# Fitting a minibinder to a DUF5133 protein

A protein surface that mixes charged and oily side chains poses a chemical problem. Covering an oily patch is usually favorable, but each polar group buried along with it loses its water and needs a new partner. The target here, a DUF5133 domain-containing protein from Streptomycetaceae, presented such a mixture across its helices and loops.

Target sequence: MLIAHPDVLRELVDRYTTLQARAGSGEPGPELRRRLEDTAYTLCVSTGTRTVDRALAEARRRLASAPGPAGPAVPDALSGTAAAAG

Starting minibinder, 66 residues: SLFAKLSRPVRLAVRILLRHYRNDKEGFRRFADSLEEAVRNGEFKGTEFGHEEDAQRIVEIFKEAL

The predicted pose of the binder on its target:
Amino acid sequence: MLIAHPDVLRELVDRYTTLQARAGSGEPGPELRRRLEDTAYTLCVSTGTRTVDRALAEARRRLASAPGPAGPAVPDALSGTAAAAG
Amino acid sequence: SLFAKLSRPVRLAVRILLRHYRNDKEGFRRFADSLEEAVRNGEFKGTEFGHEEDAQRIVEIFKEAL
């Protein structure tokens, strides 16, 4: 499976999360939407996945098993396994 | 350059990946080969973004940078 280096994944997840927070619950403006799409595309390329939801799940899973400043996340993927069926 | 002809999402992807691998040529080559194989295997067909051709161009840029 194609997976980029954890530092790349961390940068992309942080960027995507920040852009999502700026968009809030409403529709993002044209520039913010474009930045969201660009970051989502990069996440898909970096993880070898077909959707941004799968890309985020894979990136977070990889980061949870890598040594990093955030420390290991709980290896509990039960709540996310339904997305893997799609 | 080839970089200047890319769409904006492709340029962002290339910039981030190259920046990160700039001092790891072997790791970069392995990633580029893996990306090429993923494109060949159809891993990007039907993606949410539909940019299989752009992934091929990313591969070309990565191999030229080696």

All structures were computed rather than measured, and each effect on binding reflects how a structure prediction model judged the interface. Every candidate was built on the current lead, the best design up to that point, and compared with it.

## The binder's long loop and its helices

The H51->P mutation was predicted to spare affinity for the target. Proline removed an imidazole ring and restricted the backbone in the binder's long loop, between helices 2 and 3. Neither version could be placed reliably on the target, and the starting design remained the current lead.

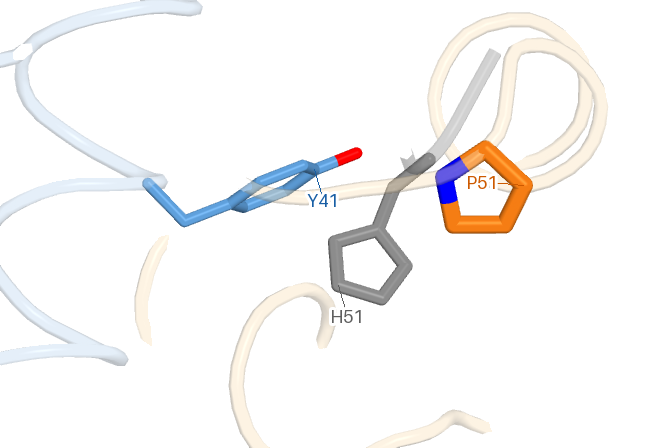
Binder H51->P near target Y41, with the old side chain in gray, the new one in orange and target residues in blue. In every panel, a dashed line is a polar contact in that particular model; the discussion ignores those that don't recur across predictions.

When E43->D was applied to the binder, predicted binding stayed about flat. This loop mutation kept the negative charge while shortening the side chain by one carbon. The binding mode remained uncertain, and the mutation was dropped.

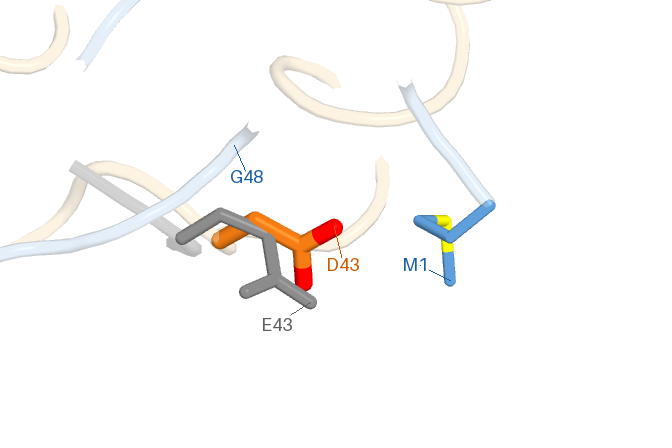
Binder E43->D with target M1 and G48.

For the F31->S variant, predicted affinity declined. Helix 2 traded a large aromatic ring for a small hydroxyl group. Lost nonpolar surface was a plausible cause, though there were no trustworthy contacts to confirm it, and phenylalanine stayed.

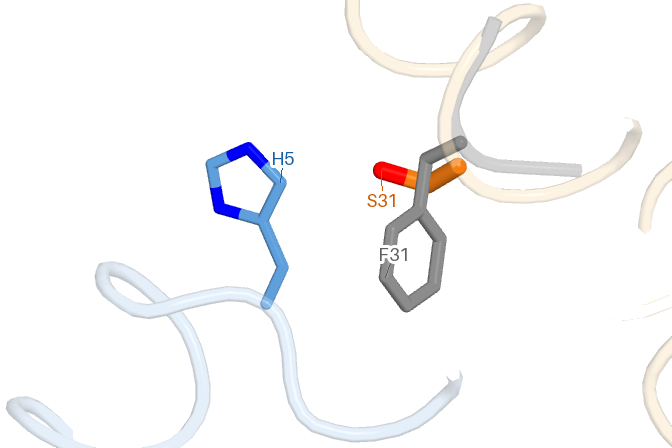
Binder F31->S near target H5, with the old binder laid onto the new pose.

The H20->T mutation left modelled affinity about where it was. A small, branched alcohol replaced the ring on helix 1 without settling the binder into a clear position, so the current lead was unchanged.

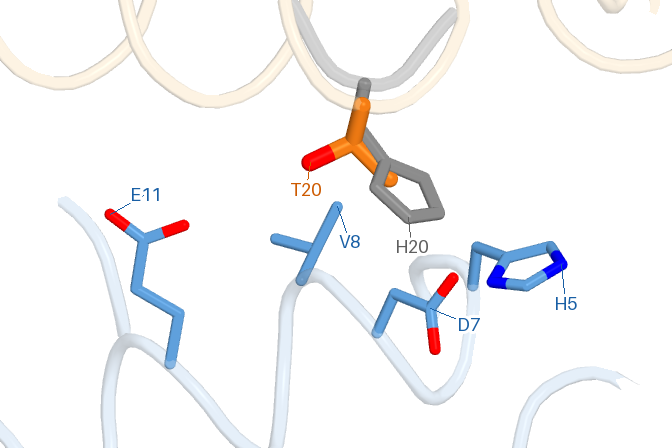
Binder H20->T with target H5, D7, V8 and E11.

When F31->W, H51->W and D54->M were applied together, predicted binding went down. They enlarged rings on helix 2 and the loop and removed a charge from helix 3. With the placement still uncertain, contacts could not explain the decline, and none was kept.

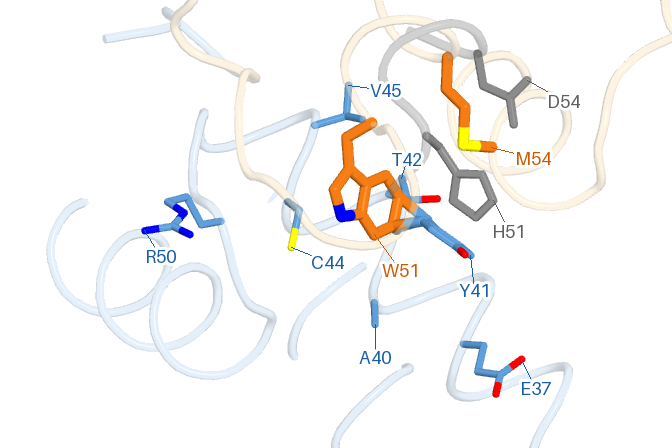
Binder H51->W and D54->M with target residues including Y41, C44, V45 and R50.

For the T47->I variant, predicted affinity improved greatly. The binder now adopted a well-defined pose, with I47 in its loop nestled against target Y41, C44 and R50. Threonine and isoleucine both branch close to the backbone, but isoleucine carries an ethyl group in place of the hydroxyl. That probably suited a surface made of a tyrosine ring, a cysteine and perhaps the hydrocarbon stem of the arginine. This candidate became the current lead.

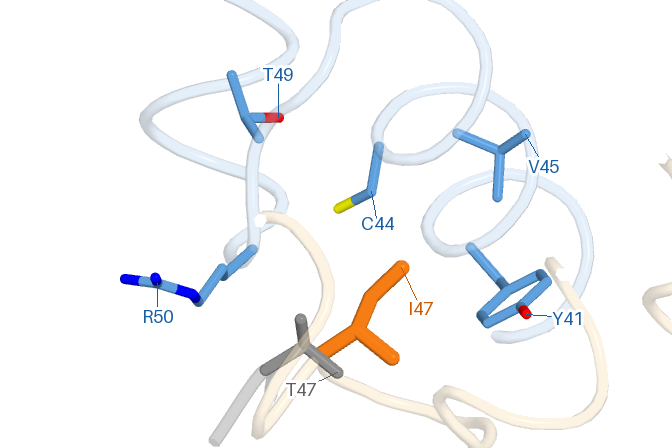
Binder T47->I with target Y41, C44, V45, T49 and R50.

## Around target R50 and E11

The E48->P, F49->A and A55->L mutations together compromised predicted affinity. In the binder's loop, E48 had hydrogen-bonded to the backbone of target R50 and V52 while resting against T51. Proline, which has neither a backbone NH nor a carboxylate, kept only the T51 contact. Binder F49 had covered target E37, A40 and V52, whereas alanine made no lasting contact.

On helix 3, L55 leaned on target Y41, where A55 had offered a backbone hydrogen bond. Other contacts also slipped, including that of binder I47 with target R50. The cost could not be assigned to one mutation, and all were discarded.

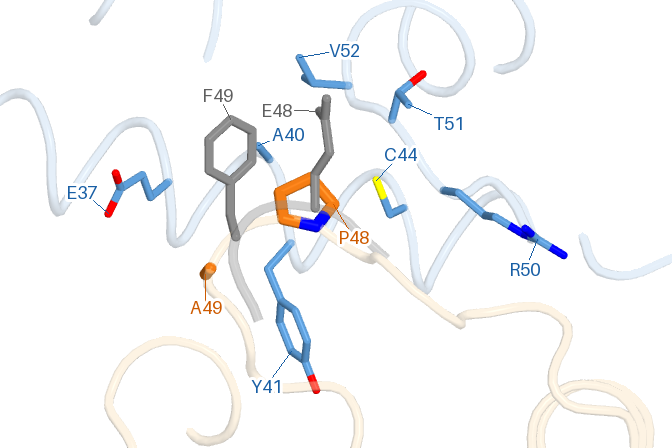
Binder E48->P and F49->A with target residues including E37, A40, R50, T51 and V52.

When I16->Y, R19->N and F31->I were applied, predicted binding fell sharply. On helix 1, I16 had lain against target E11 and L12, and R19 had formed a salt bridge with E11, which neutral asparagine could not reproduce. On helix 2, F31 had covered target L2, I3 and A4. The variant had no dependable pose, and any of these changes could have contributed. The current lead stood.

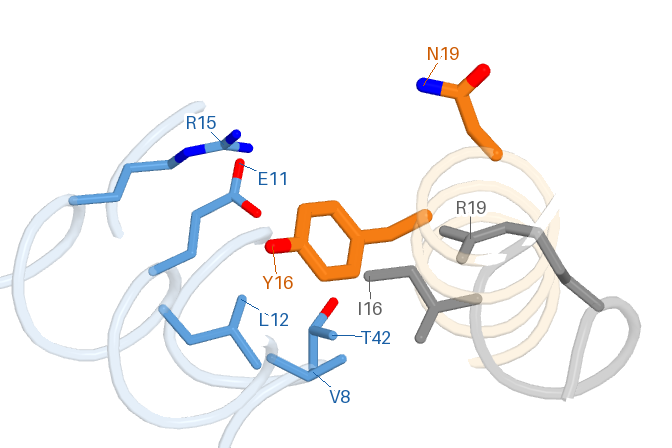
Binder I16->Y and R19->N with target V8, E11, L12, R15 and T42.

For the E48->M variant, computed affinity declined steeply. The binder could no longer be placed with confidence. Methionine has a reach similar to glutamate's but is a poor hydrogen-bond acceptor, so the likely loss was the side chain's bond to the backbone of target V52. Proline had lacked that bond too. Glutamate was retained.

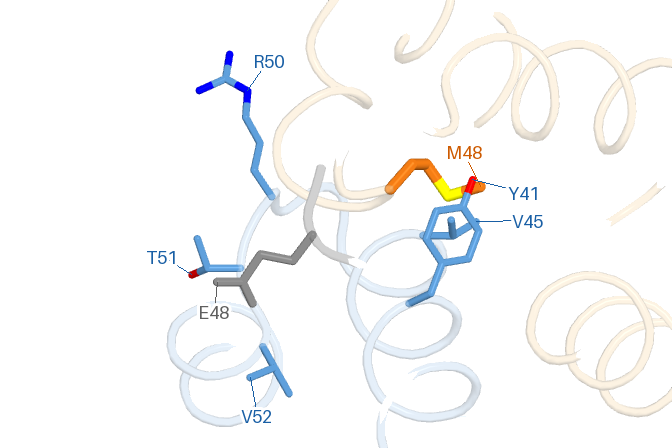
Binder E48->M with target Y41, V45, R50, T51 and V52, the variant laid onto the earlier design's pose.

## Helix 1 beside target V8 and S46

The L17->Q mutation was predicted to compromise affinity. Leucine on helix 1 had touched target V8, and glutamine kept that contact while adding a hydrogen bond to target S46. Binder I16 also reached target V8, while binder F44 left target L2. The new bond may not have repaid the cost of immobilizing a flexible amide and stripping away its water. The candidate was set aside.

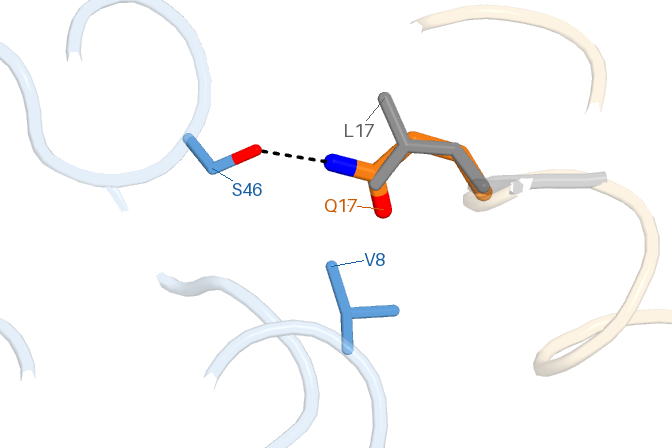
Binder L17->Q with target V8 and S46, the old binder laid onto the new pose.

When L17->H was applied, predicted binding went up by a wide margin. Histidine likewise touched target V8 and hydrogen-bonded to S46, with the same shifts at binder I16 and F44. In addition, binder L12 lost contact with target T39.

These contacts did not explain why histidine and glutamine fared so differently. Perhaps the flat, rigid ring presented its polar atoms at a better angle while filling leucine's space more snugly. H17 joined I47 in the current lead.

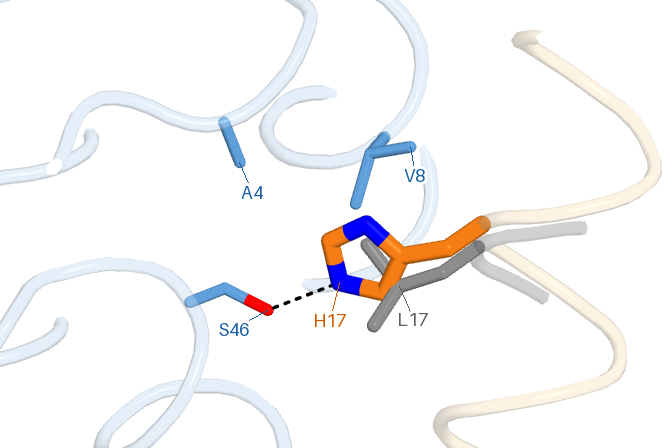
Binder L17->H with target A4, V8 and S46.

## The target's N-terminus and the helix bearing Y41

For the variant combining Y21->T, F44->L and H51->F, modelled affinity declined sharply. Y21 on helix 1 had rested on target H5 and hydrogen-bonded to its backbone, and threonine did neither. In the loop, F44 had met target V45 and G48, while leucine only grazed L2. Binder F51 lay against target Y41 and V45 but lacked the backbone hydrogen bond that H51 had made to Y41.

Binder G42 and E43 also lost backbone hydrogen bonds to target R50, and binder R19 came near the like charge of target R15. With damage so widespread, no single mutation could be blamed, and none was carried forward.

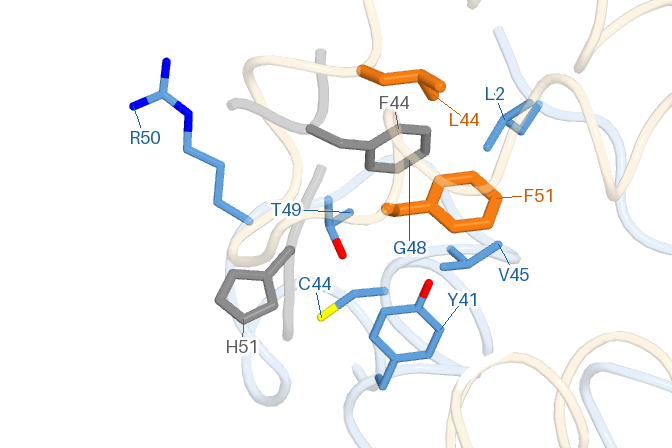
Binder F44->L and H51->F with target residues including L2, Y41, V45, G48 and R50.

The F49->K mutation severely compromised predicted affinity. Phenylalanine had lain across target E37, A40 and V52. Lysine might seem a natural partner for that glutamate, yet it found no stable contact, and binder G42 and E48 lost their backbone bonds to target R50. Alanine had also failed to hold this patch, suggesting that a broad nonpolar side chain helped seat the loop. F49 stayed.

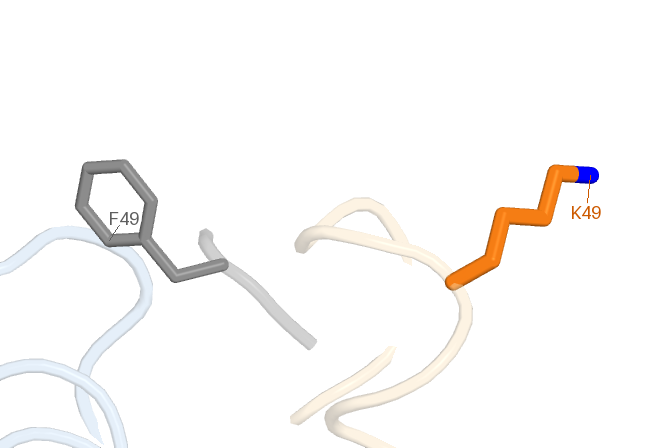
Binder F49->K, with the old binder laid onto the new pose and no target residue close enough to be drawn.

When V10->A, L12->F and I16->F were applied to helix 1, predicted binding went up. Binder A10 touched target Y41, where valine had made no consistent contact. Binder F12 kept leucine's contacts with target R15 and D38, and binder F16 stayed on target E11 and L12 while leaving V8. Both rings also reached target T42.

Nearby, binder R8 gained a salt bridge to target E37 and escaped a close approach to the positive charge of target R34. Target V8 now met binder Y21 instead of H17. Larger rings and a smaller neighbor may have seated the helix better, though their contributions were not separated. All three mutations entered the current lead.

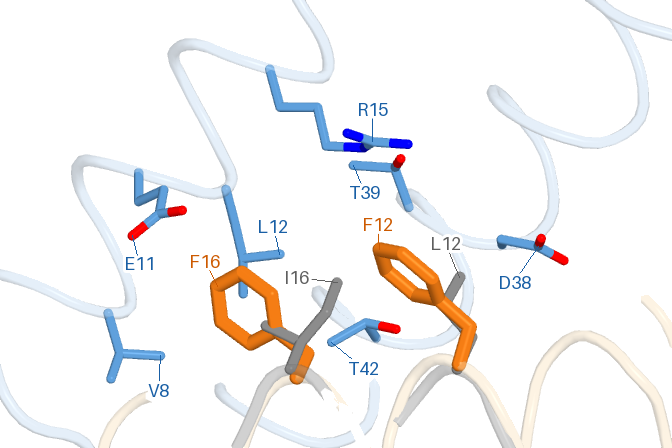
Binder I16->F and L12->F with target residues including E11, L12, R15, D38 and T42, the old binder laid onto the new pose.

## Around target V45 and G48

For the E43->M variant, predicted affinity held roughly steady. This loop position hydrogen-bonded to target R50 through its backbone, which probably explained its tolerance of a new side chain. Methionine added contact with target G48, while binder R8 again approached the like charge of target R34. The current lead kept glutamate.

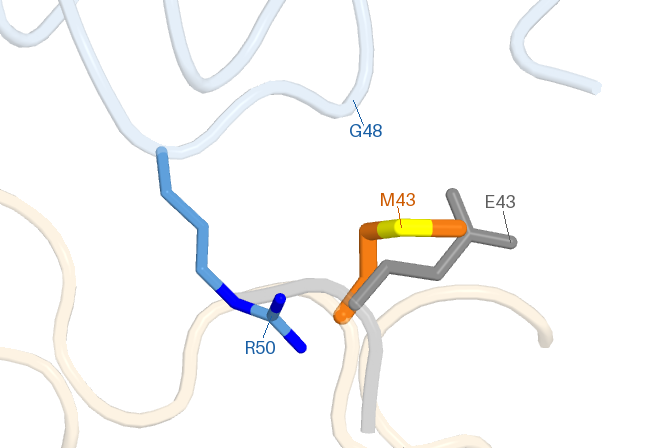
Binder E43->M with target G48 and R50.

The L35->V, I47->W and D54->M mutations together lowered computed affinity. On helix 2, the shorter V35 kept target L2 but lost V45, and binder S34 no longer nestled against target I3. Binder W47 retained isoleucine's partners and added target V45, while position 54 only brushed target Y41 either way. Valine may have been too short or tryptophan too bulky, but this candidate could not distinguish the two. It was dropped.

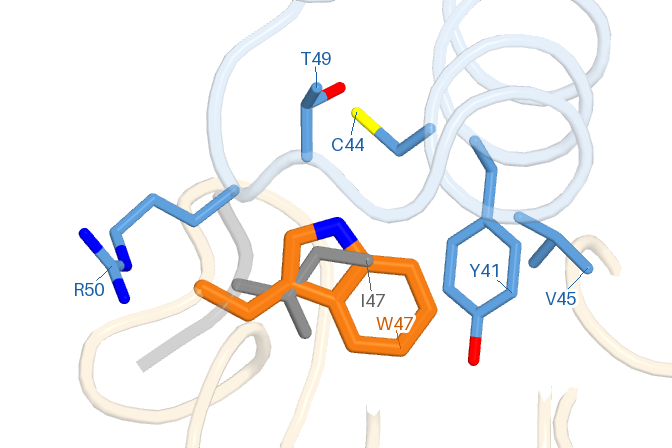
Binder I47->W with target Y41, C44, V45, T49 and R50.

When D24->H, L35->F and F44->Y were applied, predicted binding went down. Binder loop position 24 lost its faint contact with target H5. Binder F35 held target V45 but gave up L2, and binder Y44 added target C44 to V45 and G48. Meanwhile, binder H17 still touched target S46 but no longer hydrogen-bonded to it, and binder G42 lost its bond to target R50. The extra bulk may have nudged these polar partners out of alignment, and the mutations were not kept.

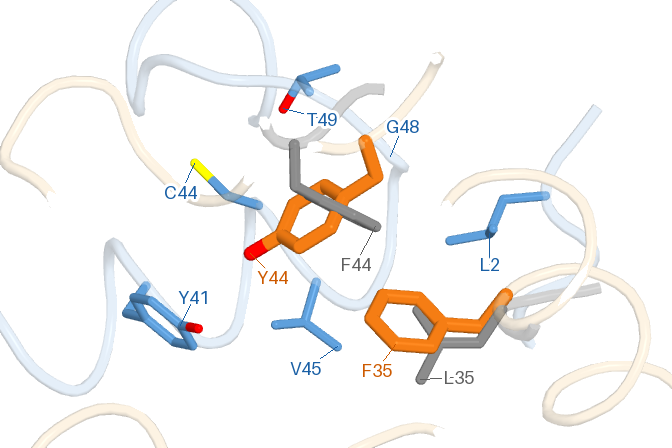
Binder F44->Y and L35->F with target L2, Y41, C44, V45, G48 and T49.

## The whole interface

The best design carried T47->I, L17->H, V10->A, L12->F and I16->F. It had a confidently modelled interface and was predicted to bind far better than the start.

Final sequence: SLFAKLSRPARFAVRFHLRHYRNDKEGFRRFADSLEEAVRNGEFKGIEFGHEEDAQRIVEIFKEAL

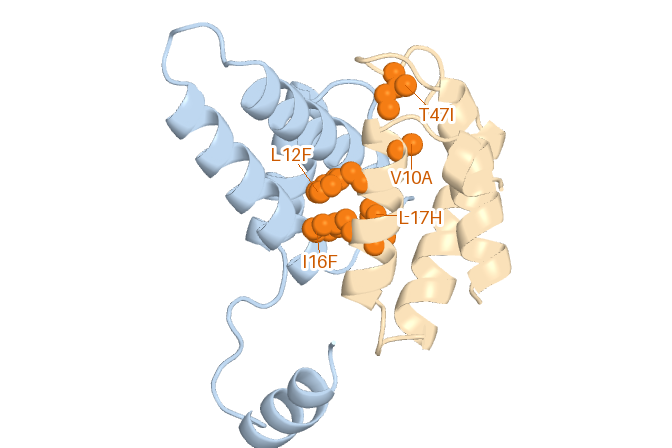
The whole final complex, with the target in pale blue, the binder in pale orange and side chains that differ from the start as orange spheres.

In the binder's long loop, the predictions favored a branched hydrocarbon at position 47 against target Y41, C44 and R50, a glutamate at 48 to bond with the backbone of target V52, and an aromatic ring at 49 over target E37 and A40. The loop's own backbone held target R50.

On helix 1, they favored histidine at 17 facing target S46 and, as a set, alanine at 10 with phenylalanines at 12 and 16. Binder R8 paired with target E37 and D38. Binder Y21, F31 and L35 covered the target's N-terminal stretch and F44 met target V45 and G48, although of these only F31 was mutated alone.

The predictions argued against serine at binder position 31, glutamine at 17, methionine at 48 and lysine at 49, and more tentatively against resizing 35, 44 and 47, where the evidence came from combined mutations. Overall, they favored nonpolar side chains that fit closely while leaving the neighboring hydrogen bonds intact.